# Substitutions in a minibinder against a Wielerella bovis DUF6314 family protein

The surface covered by this binder had two parts: a face of beta strands with their connecting loops, and a C-terminal stretch containing a short helix. It belonged to a DUF6314 family protein from Wielerella bovis, and the sequence shown may be a single domain. All structures and binding effects described here were computed, not measured.

Target sequence: MMMTHDFYLFCQRINGLHFQAHSQTGSQMNWNTHGTGIVQIQMQPENTLDFNERITLANGYASTDRKRWQFLPEHMIFSRHRNGDYEALWTLVPHQDGVWRSESAYQCAPDAYSGELWRDGDALVFRLHIVGARKNEQIEYRYFQAASVSGSLKKYKGLL

Starting binder sequence: HKTIKEQIREMVSDMIEEAGSKEALYKAAPLILELAQIAMEKHGLNDPKLMAELQRMIEKGLQ

This is the structural model for those sequences.
């Protein structure tokens, strides 16, 4: 079982992501896409990391997101930046299969959001499920460290 | 006095050098091109010739 502190240390080295979205059986949304992106990790107090993400989708459109993860001894708190501030969506707790899962769904009527987080080799996988009257959607972020660009990311911060 | 385009070329060249191996460069190539696109968009550039040049630089490093 990977402890939350191990996630905290790994996440600090993340600089990239692969994004996938899939509409599943019964969905009316046709959210089938993928992309690649940049993650800039910002350390905050109390074992908290901000993930500042920019994703370019296969169709060329860009998307941004700001995620926040807090790593506590027995659980993690996941938040997203919305309307000028971070809103906590889930407390994630460990399961016997090594996957950390949302304790309860986040309700945003008519939709319910649940999340899962685990390590897959040299990657960290964050998977979301959105279920509602017209939605049955899976979104997956596969985070990694491309060590070959870490120094250049620092050197060229002003260009980026 | 480097232009923005020269800075983007230099950034990509440095990332290719920093990769240090063909396997590492192959894995990093999509991210390198994404960073170049981000820099272009930040600075108001839409230059398909530059993107093609950057892709050729990566391909040369993979040979």
């Amino acid at each position: 079982m990977m402890m939350t502190h191990d996630f905290y240390l790994f996440c600090q080295r993340i600089n990239g992501l692969h994004f996938q979205a899939h509409s599943q059986t019964g969905s009316q949304m046709n959210w089938n896409t993928h992309g690649t992106g940049i993650v800039q990790i910002q350390m905050q107090p109390e074992n908290t990391l901000d993930f500042n993400e920019r994703i370019t989708l296969a169709n060329g459109y860009a998307s941004t997101d700001r995620k926040r993860w807090q790593f506590l001894p027995e659980h993690m708190i996941f938040s997203r930046h919305r309307n000028g501030d971070y809103e906590a969506l889930w407390t994630l707790v460990p399961h016997q299969d090594g996957v950390w899962r949302s304790e309860s769904a986040y309700q945003c009527a008519p939709d319910a959001y649940s999340g899962e987080l685990w390590r897959d080799g040299d990657a960290l996988v964050f998977r979301l499920h959105i279920v509602g009257a017209r939605k049955n959607e899976q979104i997956e972020y596969r985070y990694f460290q491309a060590a070959s660009v870490s120094g250049s990311l620092k050197k060229y911060k002003g260009l980026l | 006095h480097k232009t923005i385009k020269e800075q983007i070329r230099e950034m990509v060249s440095d990332m290719i050098e920093e990769a240090g191996s063909k396997e590492a460069l192959y894995k990093a190539a999509p991210l390198i091109l994404e960073l170049a696109q981000i820099a272009m968009e930040k600075h108001g550039l839409n230059d398909p010739k530059l993107m093609a040049e950057l892709q050729r630089m990566i391909e040369k490093g993979l040979q």

The binder had 63 residues in three helices. Each variant was made from the running best and compared with it.

## p.Met15Phe

With p.Met15Phe, predicted affinity rose sharply, and the variant became the running best. The starting binder could not be placed reliably, whereas Phe15 on helix 1 now lay against target Val149, Ser152 and Leu153. Covering this largely nonpolar patch may have helped settle the starting design, though that did not establish a need for a ring.

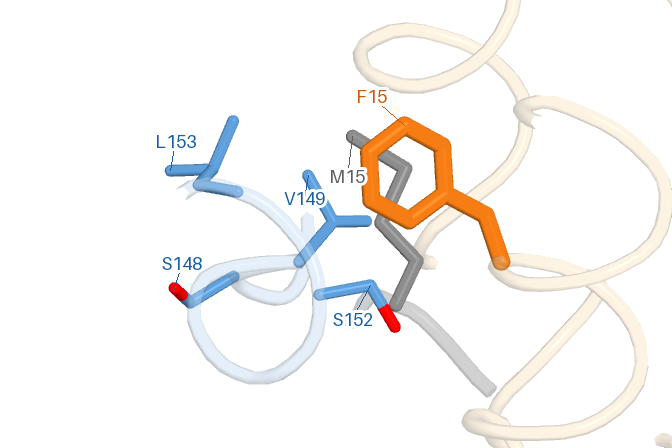
Binder p.Met15Phe beside target Ser148, Val149, Ser152 and Leu153, with the old side chain gray, the new one orange and target residues blue. These views use one predicted model apiece and draw its polar contacts as dashes; some don't hold up in repeat predictions, and the text doesn't count them.

## p.Leu31Met

The p.Leu31Met variant scored far below the running best and was dropped. Leu31 on helix 2 had rested against target Ala146 and Ser148, and with methionine no dependable binding arrangement emerged. A longer, more flexible side chain may have fitted less well than a branched one.

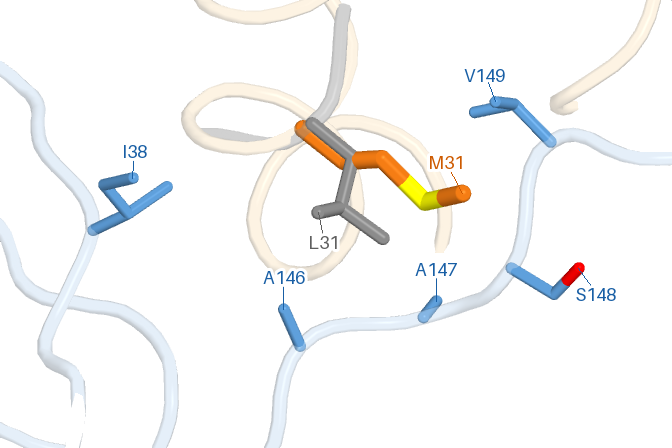
Binder p.Leu31Met overlaid on the earlier pose, near target Ala146 and Ser148.

## p.Glu34Gln

The substitution p.Glu34Gln was predicted to weaken binding greatly and was not kept. Glu34 on helix 2 had touched target Ile38 and formed a salt bridge with target Arg54. Glutamine has a similar shape but no charge, and the binder's placement became uncertain, suggesting that this background relied on the charge pair.

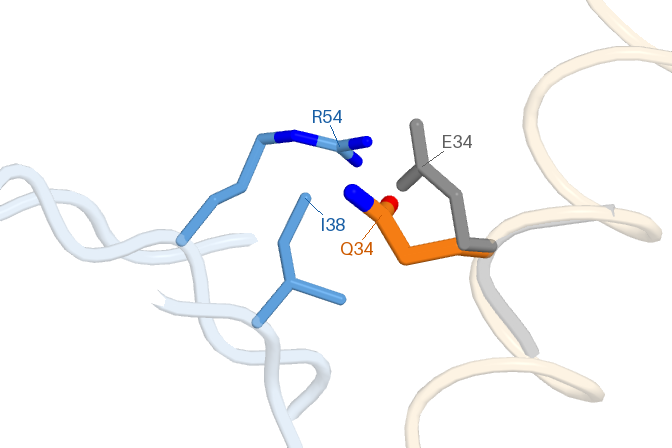
Binder p.Glu34Gln overlaid on the earlier pose, near target Ile38 and Arg54.

## p.Leu31Ile + p.Glu34Gln + p.Pro48Asn

Together, p.Leu31Ile + p.Glu34Gln + p.Pro48Asn raised predicted affinity, and all three were carried forward. Binder Ile31 kept target Ala146 and exchanged Ser148 for Val149. Gln34 stayed against target Ile38 without the salt bridge, and Asn48 on helix 3 met target Gly60 and Tyr61, as proline had. Binder Lys27, Pro30 and His43 gained contacts with target Phe144, Ala146 and Leu159, respectively.

The glutamine that had hurt alone was thus acceptable in company. The added packing may have offset the missing charge, but no single substitution could be credited.

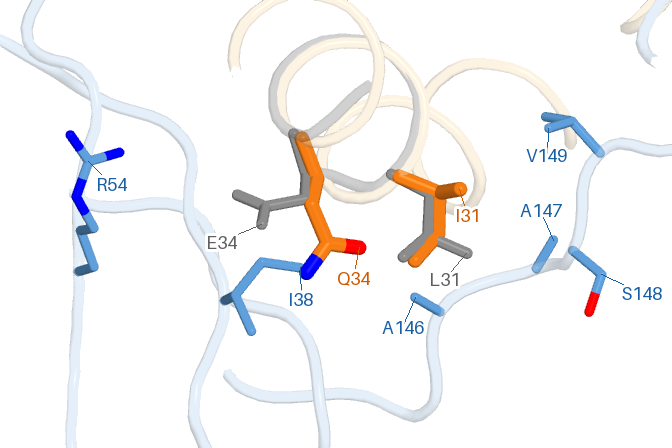
Binder p.Leu31Ile + p.Glu34Gln with target Ile38, Arg54, Ala146 and Val149.

## p.Tyr26Asn

Predicted affinity fell steeply with p.Tyr26Asn, so tyrosine stayed. Tyr26 on helix 2 had lain against target His18, Arg142 and Phe144, with a backbone hydrogen bond to His18. The variant had no convincing docked position, probably because a small amide could not cover these strand residues as a broad ring did.

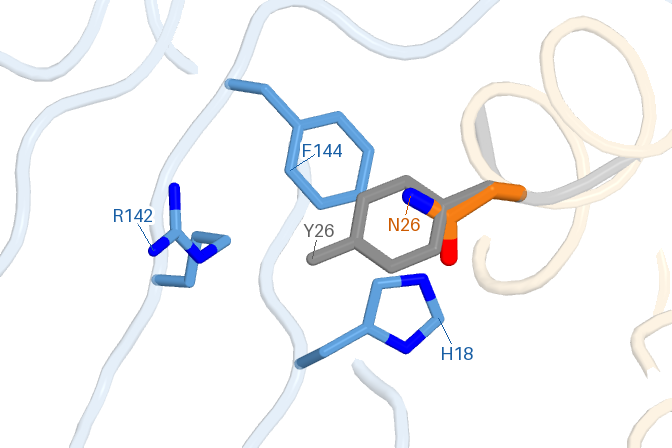
Binder p.Tyr26Asn overlaid on the earlier pose, near target His18, Arg142 and Phe144.

## p.Gln55Tyr

The p.Gln55Tyr variant was superior by the score and became the running best. Gln55 on helix 3 had hydrogen-bonded to the backbone of target Thr56. Tyrosine spread across target His34, Gly35, Thr36, Thr56, Leu57 and Ala58, hydrogen-bonding to the backbone of Gly35 and Thr36. Glycine leaves a strand's backbone accessible, which plausibly suited a flat ring with a polar tip.

Contacts on helix 2 shifted too. Binder Leu33 reached target Thr56, Pro30 traded target Thr36 and Ala146 for Gly37, and Ile31 lost target Val149.

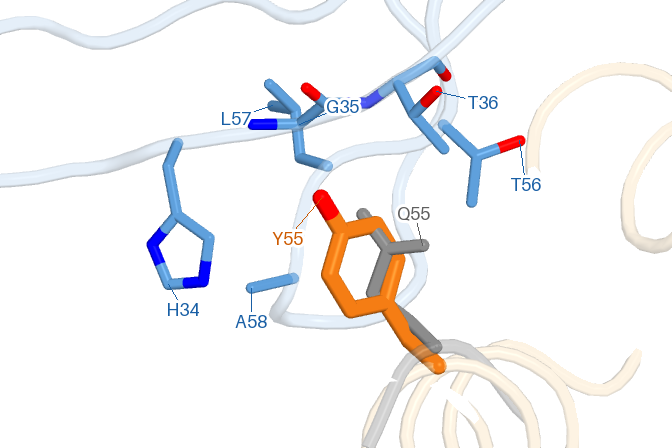
Binder p.Gln55Tyr with target His34, Gly35, Thr36, Thr56, Leu57 and Ala58.

## p.Glu10Val + p.Phe15Ser + p.His43Trp

The combination p.Glu10Val + p.Phe15Ser + p.His43Trp scored about level with the running best and was not adopted. On helix 1, Val10 lost glutamate's salt bridge to target Lys155 and only grazed Tyr156, while Ser15 replaced the ring's packing with a hydrogen bond to target Ser152. Trp43 on helix 2 kept histidine's bond to the backbone of target Leu159. The contacts did not explain why the losses cost so little.

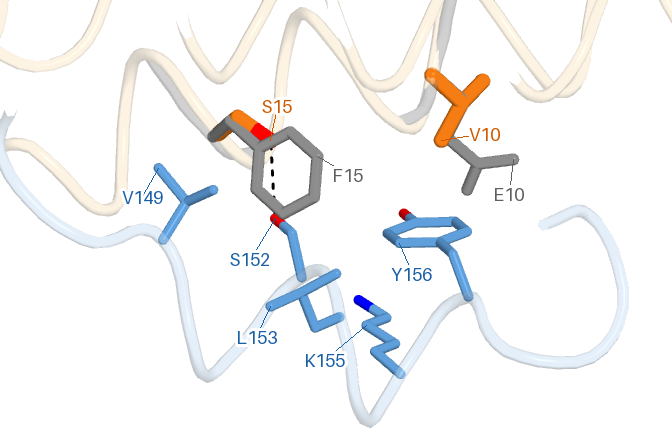
Binder p.Glu10Val + p.Phe15Ser with target Val149, Ser152, Lys155 and Tyr156.

## p.Asp14Trp

Predicted affinity hardly moved with p.Asp14Trp, which was set aside. Asp14 on helix 1 had made a salt bridge with target Lys155 and a hydrogen bond to Tyr156. Tryptophan instead leaned on both and on target Ser152, while binder Glu10 lost its own bonds to that pair. New packing may have roughly balanced the lost polar interactions.

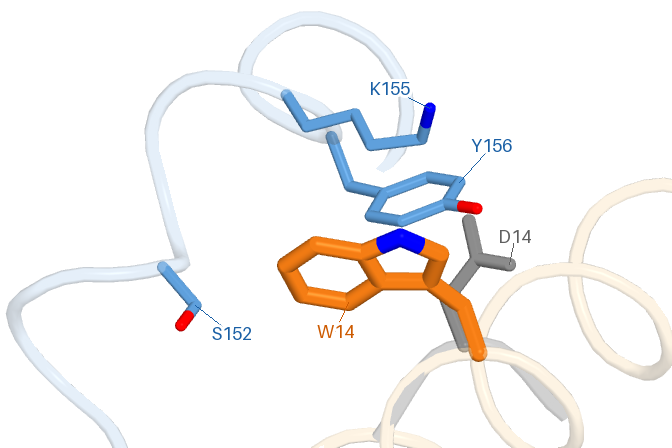
Binder p.Asp14Trp with target Ser152, Lys155 and Tyr156.

## p.Glu18Asp + p.Leu33His + p.Glu41Trp

As a set, p.Glu18Asp + p.Leu33His + p.Glu41Trp was expected to hurt binding and was discarded. The shorter Asp18 on helix 1 still bonded to target Ser152, but no longer to the Gly151 backbone. On helix 2, His33 kept leucine's contacts with target Thr36 and Thr56, and Trp41 found no stable partner where glutamate had brushed target Arg54.

Binder Lys42 and Tyr55 also lost hydrogen bonds to the backbone of target Leu160 and Thr36, respectively. These losses may have mattered, but they could not be traced to one substitution.

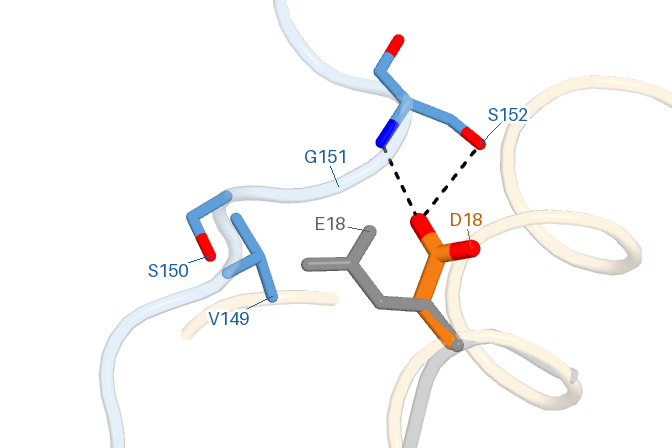
Binder p.Glu18Asp with target Val149, Ser150, Gly151 and Ser152.

## p.Glu10Gln + p.Phe15His + p.Glu41Gln

Combining p.Glu10Gln + p.Phe15His + p.Glu41Gln left predicted binding about the same, and the running best stood. Neither glutamine held a lasting target contact, while binder His15 touched target Val149 and Tyr156 and hydrogen-bonded to Ser152. Target Lys155 lost its salt bridge with binder Glu10 but gained one with Glu18, which may have compensated.

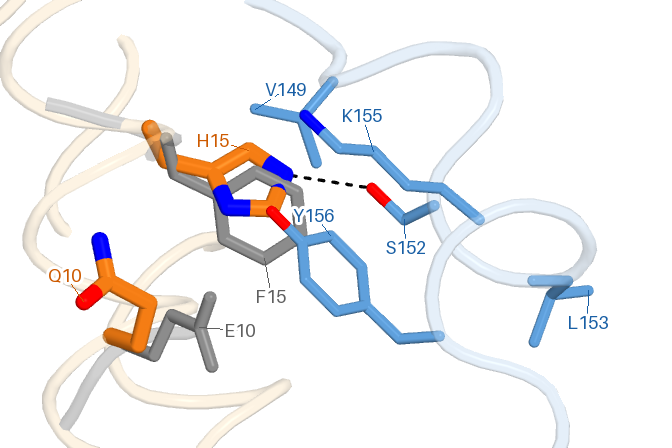
Binder p.Glu10Gln + p.Phe15His with target Val149, Ser152, Lys155 and Tyr156.

## p.Glu18Tyr

The p.Glu18Tyr variant roughly tied with the running best and was not retained. Binder Glu18 had hydrogen-bonded to Gly151 and Ser152 near the start of the target helix, whereas tyrosine only skimmed Ser150 and Ser152. Those bonds may have been worth little, or new contacts from binder Lys27 and Ile31 to target Ala147 and Val149 may have made up for them.

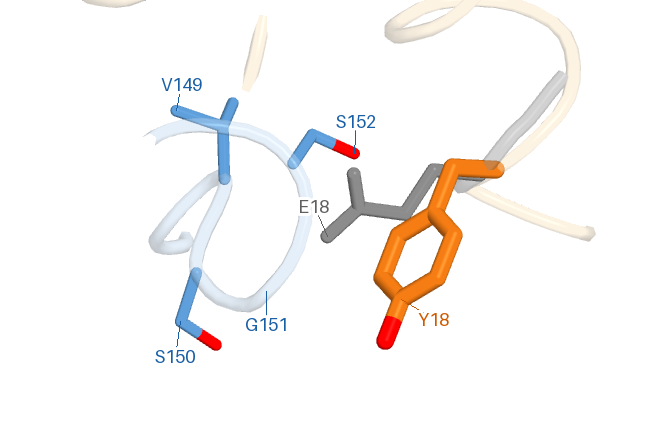
Binder p.Glu18Tyr with target Ser150, Gly151 and Ser152.

## p.Phe15Tyr

No clear change in predicted affinity followed p.Phe15Tyr, and phenylalanine remained. Binder Tyr15 still covered target Val149 and Ser152 but no longer met Leu153. The site appeared to accommodate the added hydroxyl without rewarding it.

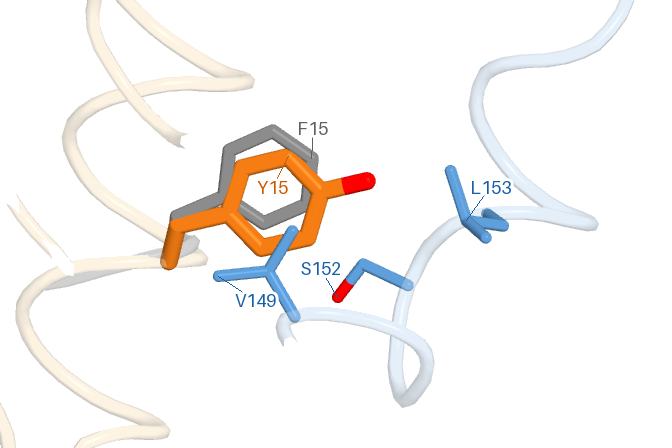
Binder p.Phe15Tyr with target Val149, Ser152 and Leu153.

## p.Ala28Val

The substitution p.Ala28Val was expected neither to help nor to hurt, and was left out. Ala28 on helix 2 had scarcely reached target Ala147 and Val149, and the larger valine made fuller contact with both. Extra nonpolar contact with this loop apparently added little overall.

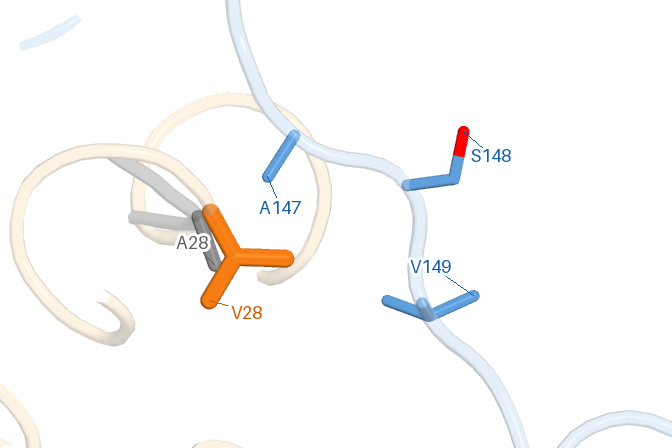
Binder p.Ala28Val with target Ala147, Ser148 and Val149.

## p.Tyr26Arg

By the score, p.Tyr26Arg was inferior, and it was rejected. Binder Arg26 preserved the packing and backbone hydrogen bond with target His18 but lost Phe144, and binder Pro30 lost target Gly16. Taken with the asparagine result, this suggested that the site preferred an aromatic face able to span target His18 and Phe144.

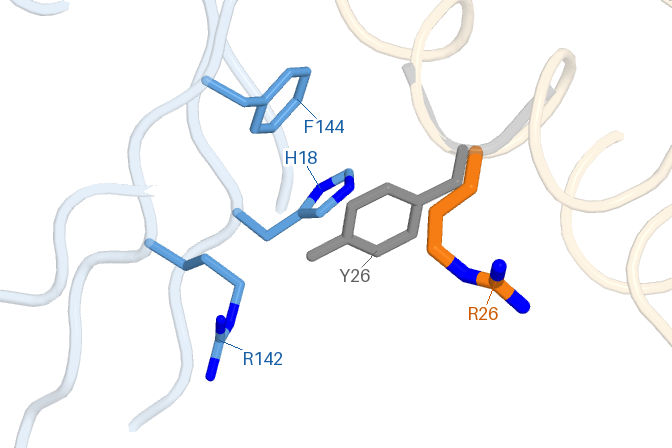
Binder p.Tyr26Arg with target His18, Arg142 and Phe144.

## p.Met51Thr

With p.Met51Thr, predicted binding was essentially unchanged, so methionine was kept. Both residues at this helix 3 position touched target Gly60, and no other contacts changed. Methionine's length therefore seemed unnecessary for reaching that loop.

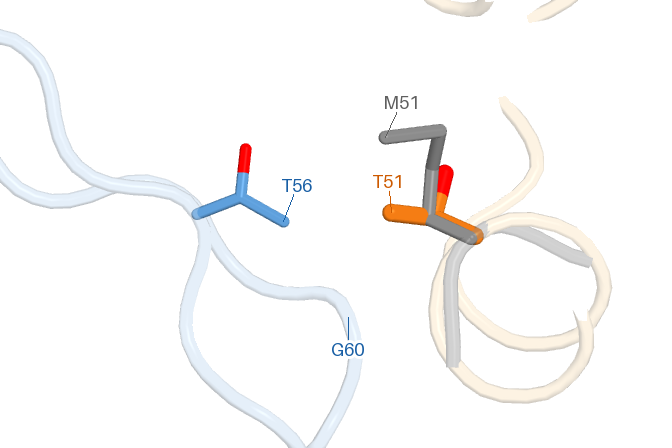
Binder p.Met51Thr with target Thr56 and Gly60.

## p.Phe15Met

The reversion p.Phe15Met scored on a par with the running best and did not replace it. Binder Met15 contacted target Val149 and Ser152 but not Leu153. Undoing a large early gain thus cost almost nothing, perhaps because the later substitutions on helices 2 and 3 now held the binder in place.

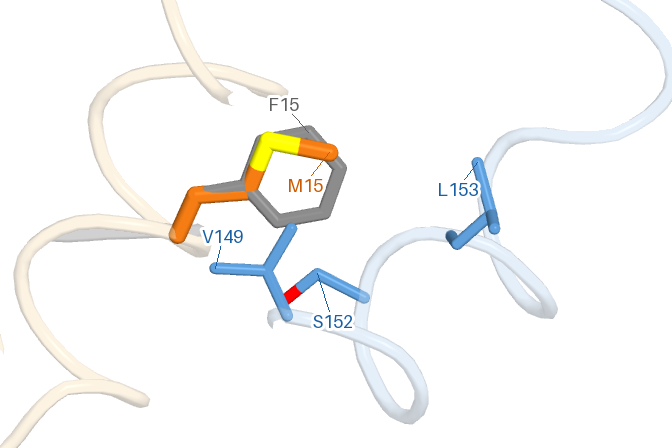
Binder p.Phe15Met with target Val149, Ser152 and Leu153.

## p.Glu59Asp

Predicted affinity held about steady with p.Glu59Asp, which was not carried forward. On helix 3, aspartate touched and hydrogen-bonded to target His34 just as glutamate had, so either length of acidic side chain appeared sufficient.

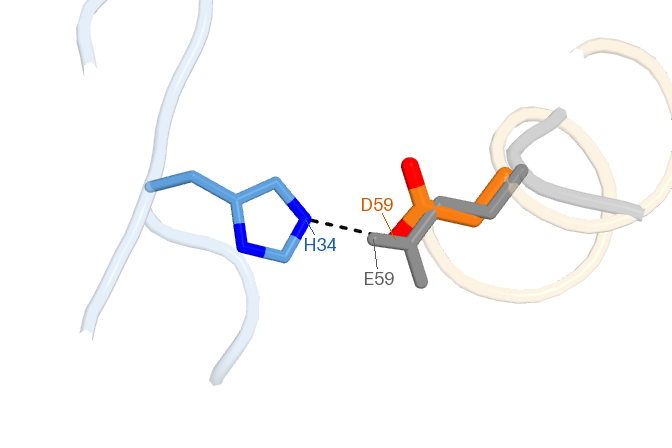
Binder p.Glu59Asp with target His34.

## The overall best and what this target wanted

The overall best carried p.Met15Phe + p.Leu31Ile + p.Glu34Gln + p.Pro48Asn + p.Gln55Tyr. It scored far above the start, and its interface was modelled with confidence.

Final binder sequence: HKTIKEQIREMVSDFIEEAGSKEALYKAAPIILQLAQIAMEKHGLNDNKLMAELYRMIEKGLQ

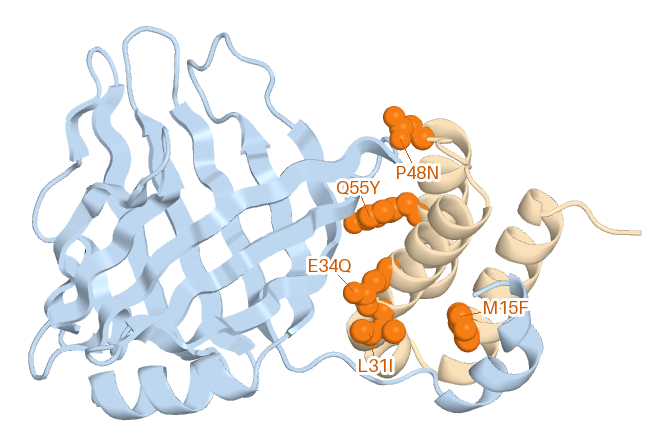
The whole final complex, with the target pale blue, the binder pale orange and side chains that differ from the start as orange spheres.

The predictions favored aromatic side chains on the target's strands: binder Tyr26 across target His18 and Phe144, and binder Tyr55 over the region around target Gly35 and Thr56, with hydrogen bonds to the backbone. They also favored a branched nonpolar residue at binder position 31 beside target Ala146.

Along the target's C-terminal helix, the predictions were more permissive. Phenylalanine at binder position 15 helped greatly at first, but positions 10, 14, 15 and 18 later tolerated quite different chemistry. Binder Ile4, Ile8, Met11, Leu35 and Ala39 formed a nonpolar surface for target Leu159 and Leu160, although none was varied.

The predictions argued against asparagine or arginine at binder position 26, methionine at 31, and the combination p.Glu18Asp + p.Leu33His + p.Glu41Trp. Opposite target Arg54, they favored keeping the acid at binder position 34 when it was changed alone, and accepted glutamine only alongside Ile31 and Asn48.